# Mutating a helical minibinder against a VRR-NUC domain

A phenylalanine on a strand, flanked by aliphatic side chains and arginines, marks the binding site on this target, a bacterial VRR-NUC domain-containing protein. A 91-residue minibinder lays two helices across it. All structures and binding outcomes here come from prediction, and none is measured.

Target sequence: MTEQKIQKRILRFLKDIGAYPAKIVTGNRAGIPDILACVNGRFVAIEVKVPGKEATKLQDLHLQRIKEAGGVAFVAHGADEVREALMKAGLI

Starting binder: GEEEAEFLRSQLRRNRKSTRAMFVFMRIFYEALESRSRGGSEESRRSAKQLYKIAKDIFEQMEKHRRKLEELLKAAGGSESERRRRRRKKQ

Structure prediction before any mutation:
Amino acid sequence: MTEQKIQKRILRFLKDIGAYPAKIVTGNRAGIPDILACVNGRFVAIEVKVPGKEATKLQDLHLQRIKEAGGVAFVAHGADEVREALMKAGLI
Amino acid sequence: GEEEAEFLRSQLRRNRKSTRAMFVFMRIFYEALESRSRGGSEESRRSAKQLYKIAKDIFEQMEKHRRKLEELLKAAGGSESERRRRRRKKQ
């Protein structure tokens, strides 16, 4: 399954739960997360990877900086992982 | 009740911290796009404009939720002025 298909499934899931999601399309990225959302009034940033792939060090740094500032930020390989992460964060 | 007010205050604190996280994202994002736009790409400028609008829309949704939480907290009697007023009446 391609990263783009995974991103579309995650966007659909976020819309289905009433979140306000958006896909980031920059054409050239320096570790910027792929999907942003407002979920229950909180900022969420998601880096999408195909199964078996991990975030780069730069991607991890950016996600960690967002988390330290009070956001919800994580890597996901599918909508099930997004659901789990949002549940752990108390957003759903 | 007081349990509801505490829950709402906790949600407001989380919303405020999360707003700071949005600004951290904007800084990261602006730096990445600024580096790319030195190449002079019209596509990069269009992407920066679109991404700014996305960030603004998400921020507005977060602020809308914050205002709703503030209204609920006031209705629950949990604002600071309501708490002070109740303390004076107990004397």

Binder helix 1 covers that phenylalanine, target F43, and reaches the target helix bearing H62, R65 and A69. Binder helix 2 runs past target I24, Y20 and C38. Each design mutates the parent, the best binder so far.

## Design 1: N15Y/S18W/M22L/L33Y

On helix 1, N15 and S18 hydrogen-bond to the backbone of target G41 and F43, respectively. Binder M22 rests on target F43, and L33 has no steady partner. Computed binding goes down. Both hydrogen bonds vanish, a likely cause, while the new leucine keeps the F43 contact.

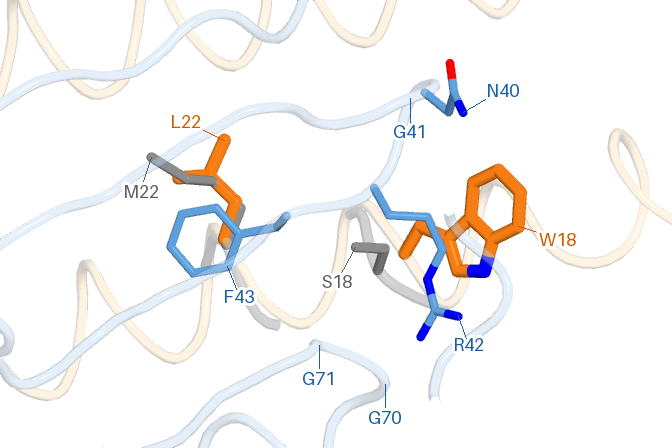
S18W and M22L near target R42 and F43, with old side chains gray, new ones orange and target residues blue. Each close-up shows one of several predicted models, with close polar atoms joined by dashes; the description keeps to bonds found in a majority of the models.

## Design 2: M22L/A32E/S47Q

Binder M22 meets target F43, A32 grazes target A30 and I32, and S47 on helix 2 touches target T26. Predicted affinity increases, and this becomes the parent. L22 stays on target F43, E32 reaches target A30, and Q47 hydrogen-bonds to target T26 and the G27 backbone. Longer polar side chains may engage this loop better, though no mutation is isolated.

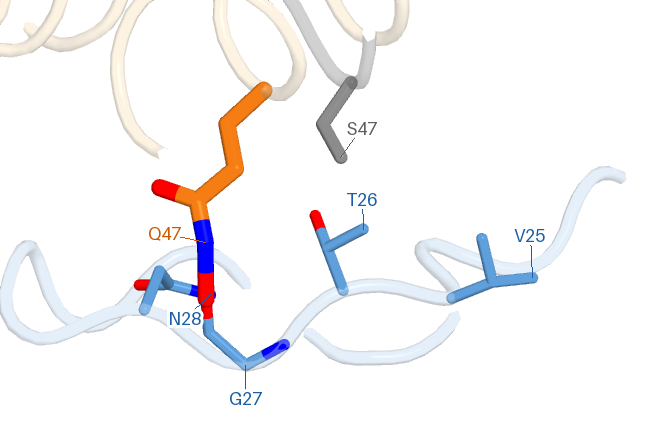
S47Q beside target T26 and G27.

## Design 3: S18R/L33I/I58L/M62R

Binder S18 and M62 both contact target R42 and F43, L33 touches target I32, and I58 covers target Y20, L36 and A37. Computed binding goes down sharply. The complex cannot be modelled reliably, but placing arginines beside target R42 plausibly causes crowding and charge repulsion.

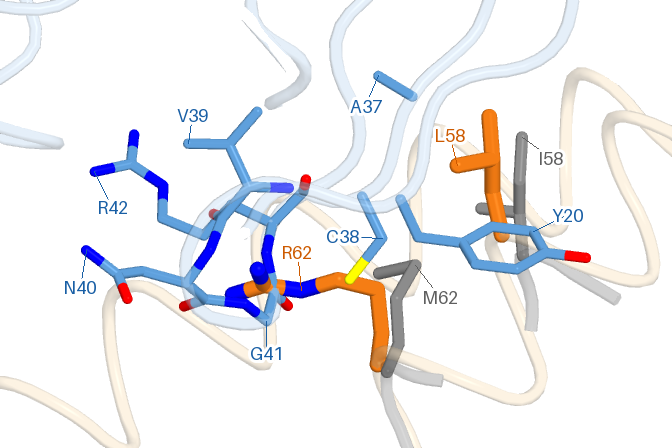
I58L and M62R overlaid on the parent's pose, near target Y20, C38 and R42.

## Design 4: K17Q/A21L/E32K

Along helix 1, K17 touches target G70, A21 sits against target A69 and G70, and E32 meets target A30. Predicted affinity decreases greatly, leaving no trustworthy placement. Leucine may be too large for the alanine's space, although the charge reversal could also matter.

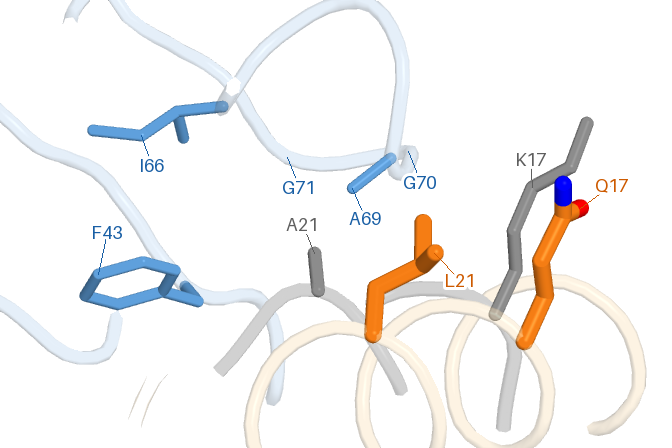
A21L and K17Q overlaid on the parent's pose, near target A69 and G70.

## Design 5: K17R/R36T/M62L

Binder K17 contacts target G70, R36 contacts target R29, and M62 lies over target C38 and G41 through F43. Computed binding holds about level. R17 and L62 keep those partners, and T36 hydrogen-bonds to target R29, so each seems an adequate substitute. The parent stays.

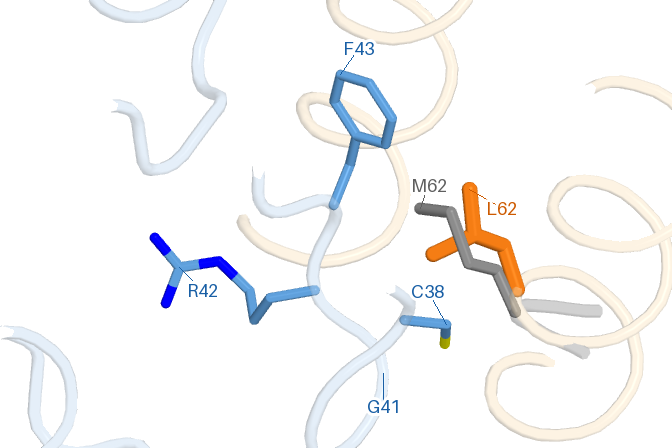
M62L against target C38, G41, R42 and F43.

## Design 6: L22I/I28A/E43Q

Binder L22 rests on target F43 and I28 on target R65, while E43 makes no lasting contact. Predicted affinity decreases. I22 still meets target F43, but A28 only brushes target H62. Lost nonpolar packing against the target helix is one plausible cause, and the altered branching at position 22 is another.

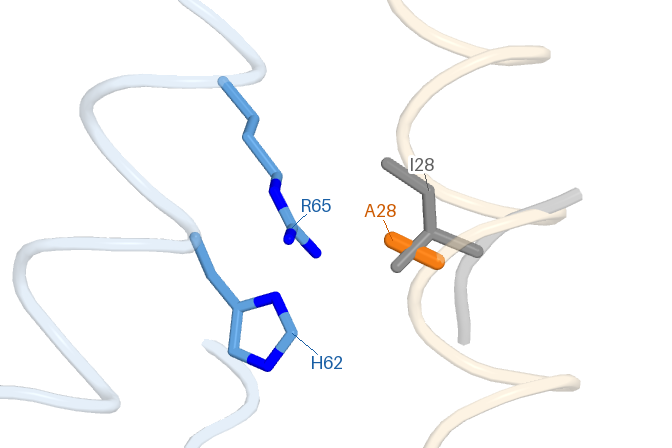
I28A facing target H62 and R65.

## Design 7: K17H/L22S/R36A

Binder K17, L22 and R36 touch target G70, F43 and R29, respectively. Computed binding goes down. H17 and S22 retain their partners, whereas A36 hardly reaches its own. A small polar serine probably covers the phenylalanine poorly, and shortening R36 may add to the cost.

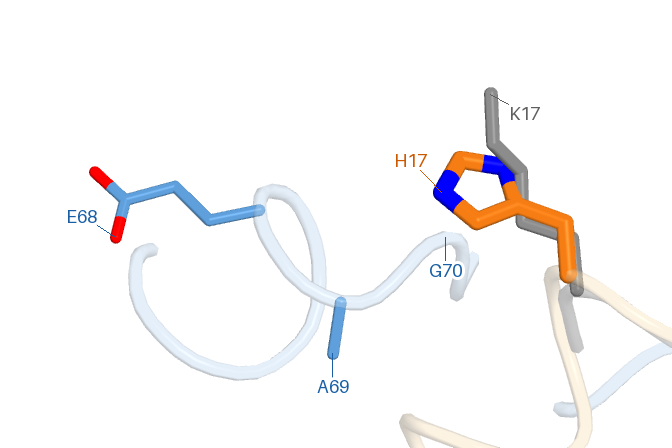
K17H near target A69 and G70.

## Design 8: F25L/Q50R/L51M/R84E

Binder F25 nestles among target I32, P33, L36, F43 and I66. On helix 2, Q50 skims target K23 through T26, L51 touches target I32, and R84 has no steady partner. Predicted affinity is essentially unchanged, and nothing carries forward. L25 loses target P33 but keeps the rest, while R50 and M51 make only glancing contact. This hydrophobic patch apparently does not require an aromatic ring.

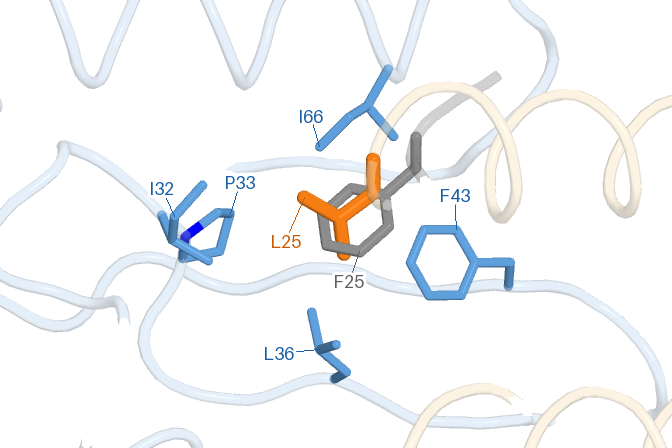
F25L among target I32, P33, L36, F43 and I66.

## Design 9: R14N/L22A/F29Y

Binder R14 lies against the like-charged target R42, L22 covers target F43, and F29 contacts target G31 through P33 and H62. The result is a decrease in predicted affinity. N14 and A22 keep their partners, but Y29 has no steady contact. Losing that ring's packing, along with thinner cover over target F43, could outweigh any relief from repulsion.

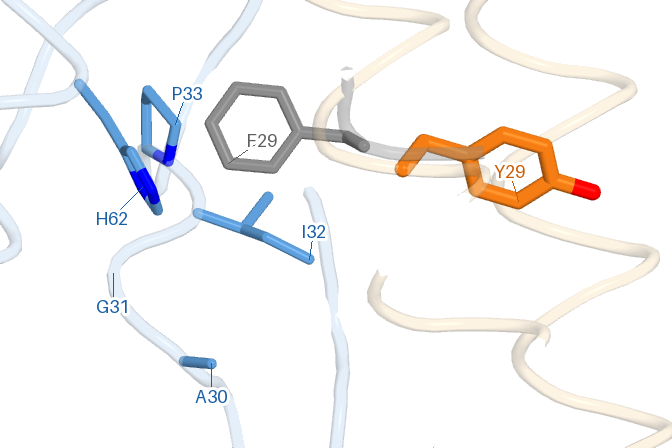
F29Y near target I32, P33 and H62.

## Design 10: S18D/L22S/D57N

Binder S18 touches target R42 and bonds to the F43 backbone, L22 meets target F43, and D57 touches target Y20. Computed binding goes down steeply. D18 keeps the hydrogen bond and adds a salt bridge to target R42, S22 remains by target F43, and N57 leaves target Y20. The salt bridge may not repay the cost of burying polar groups beside the phenylalanine.

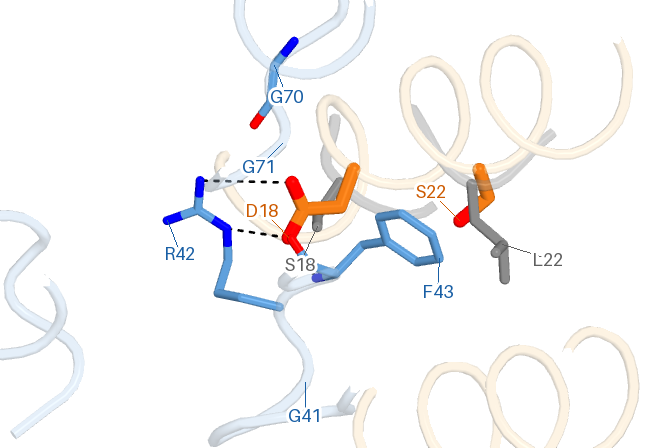
S18D and L22S beside target R42 and F43.

## Design 11: Q50R/D57G/M62L

On helix 2, Q50 skims target K23 through T26, D57 touches target Y20, and M62 covers target C38 and G41 through F43. Computed binding scarcely moves, so the parent stays. R50 and G57 barely reach the target, and L62 keeps all but target F43. The aspartate's contact therefore looks dispensable here.

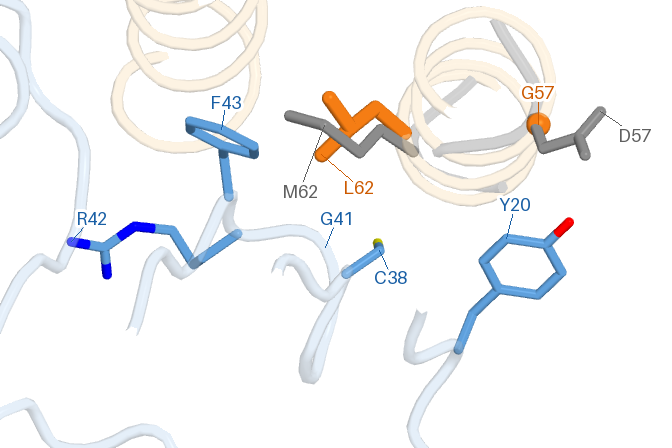
M62L and D57G near target Y20, C38 and R42.

## Design 12: F25Y/R27E/M62L/E82T

Binder F25 occupies the hydrophobic patch around target P33 and F43, and M62 lies by target C38 and R42. Neither R27 nor E82 has a steady partner. Computed binding goes up, making this the new parent.

Y25 trades target I66 for I24 and hydrogen-bonds to the P33 backbone, while E27 forms a salt bridge with target R65. L62 packs much as methionine does, and T82 stays unengaged. Since M62L also appears in neutral designs, the new polar interactions are the likelier explanation, though their effects are not separated.

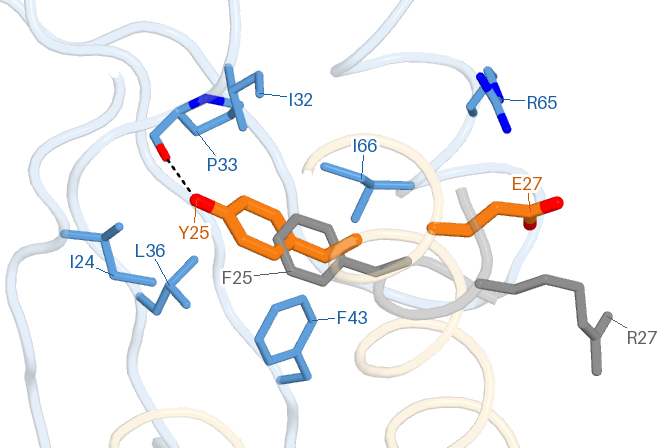
F25Y and R27E with target I24, P33, F43 and R65.

## Design 13: R36A/I58L/E63G

In this parent, R36 touches target A30, I58 covers target Y20, L36 and F43, and E63 has no stable contact. Predicted affinity decreases. A36 only grazes target R29, L58 shifts from target F43 to A37 and C38, and binder E27 loses its salt bridge. Weaker loop contact or a helix loosened by glycine may be responsible.

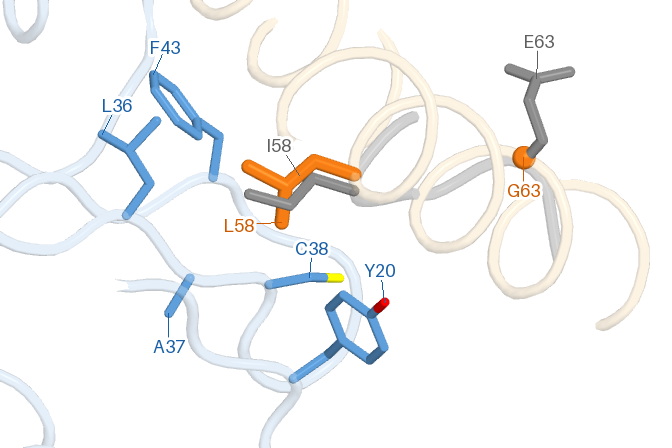
I58L and E63G with target Y20, L36, C38 and F43.

## Design 14: R20F/A21L/E31L/D57Y

Binder R20 hydrogen-bonds to the backbone of target A69, which A21 also touches. Binder E31 pairs with target R65, and D57 hydrogen-bonds to target Y20. A large decrease in predicted affinity follows. F20 and L31 disengage, Y57 keeps only packing, and L21 stays on target A69. Lost polar bonds and renewed bulk at position 21 are both plausible causes.

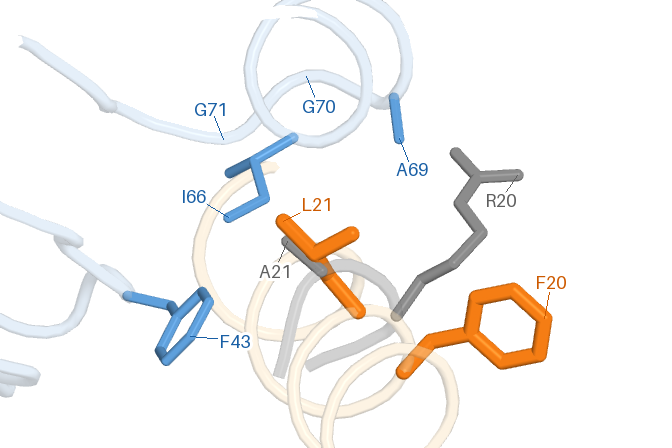
A21L and R20F near target A69 and G70.

## Design 15: R14Q/I58L/Q61H

Binder R14 abuts target R42, I58 covers target Y20, L36 and F43, and Q61 meets target Y20 and C38. Predicted affinity stays about the same, and the parent is kept. Q14 hydrogen-bonds to target R42, H61 keeps its partners, and L58 shifts as in design 13. That suggests the earlier loss owes more to R36A or E63G.

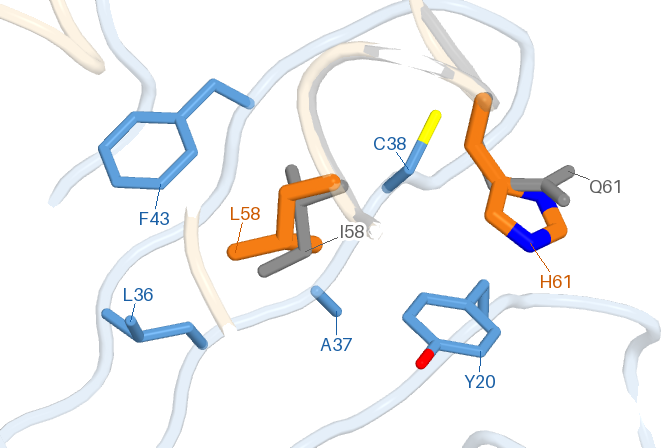
I58L and Q61H against target Y20, L36 and C38.

## Design 16: R20Y/Q47D/Q50K/H65N

Binder R20 and Q50 hydrogen-bond to the backbone of target A69 and V25, respectively. Q47 now only skims the target's T26 loop, and H65 rests on target N40 and G41. Computed binding goes down by a wide margin. Y20 and K50 on the binder lose those bonds, N65 keeps only target G41, and D47 touches target T26. Binder N15 and E27 also lose their polar links, so the damage is probably cumulative.

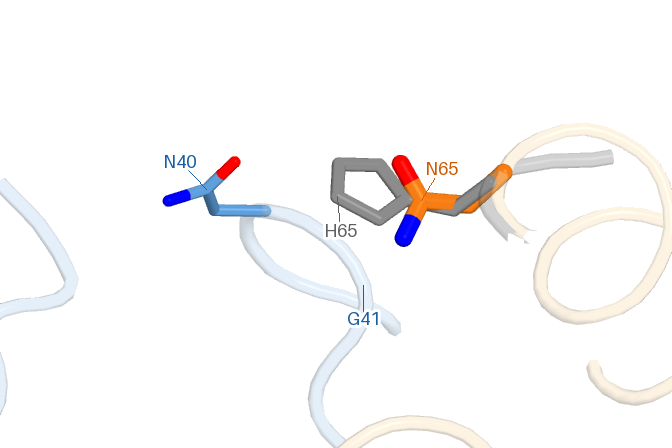
H65N beside target N40 and G41.

## What the target wants

The best binder is design 12, which carries M22L/F25Y/R27E/A32E/S47Q/M62L/E82T. Its predicted affinity exceeds that of the start, and its interface is modelled with confidence.

Final binder: GEEEAEFLRSQLRRNRKSTRALFVYMEIFYEELESRSRGGSEESRRQAKQLYKIAKDIFEQLEKHRRKLEELLKAAGGSESTRRRRRRKKQ

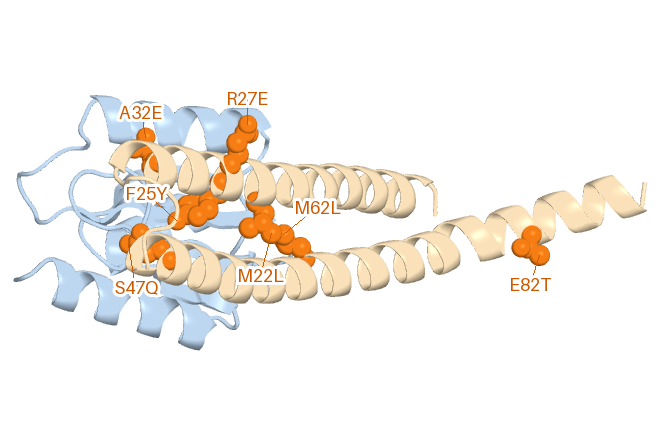
The final complex, with the target pale blue, the binder pale orange and side chains that differ from the start as orange spheres.

Because mutations come in groups, preferences at single positions are inferences. The predictions favor a hydrophobic center on the binder: leucine at 22 over target F43, a large side chain at 25, and nonpolar packing from I28, F29, I58 and L62. Leucine is tolerated at 25 and 58, but tyrosine at 25 adds a backbone hydrogen bond.

Around that center, they favor glutamates at binder 27 and 31 facing target R65, and hydrogen bonds from binder N15, S18, R20 and Q50 to the target backbone. Positions 18 and 21 appear best kept as serine and alanine. The predictions disfavor shrinking binder 22 or 28, alanine at 36, arginines at 18 and 62 beside target R42, and trading the rim's polar bonds for hydrophobic bulk.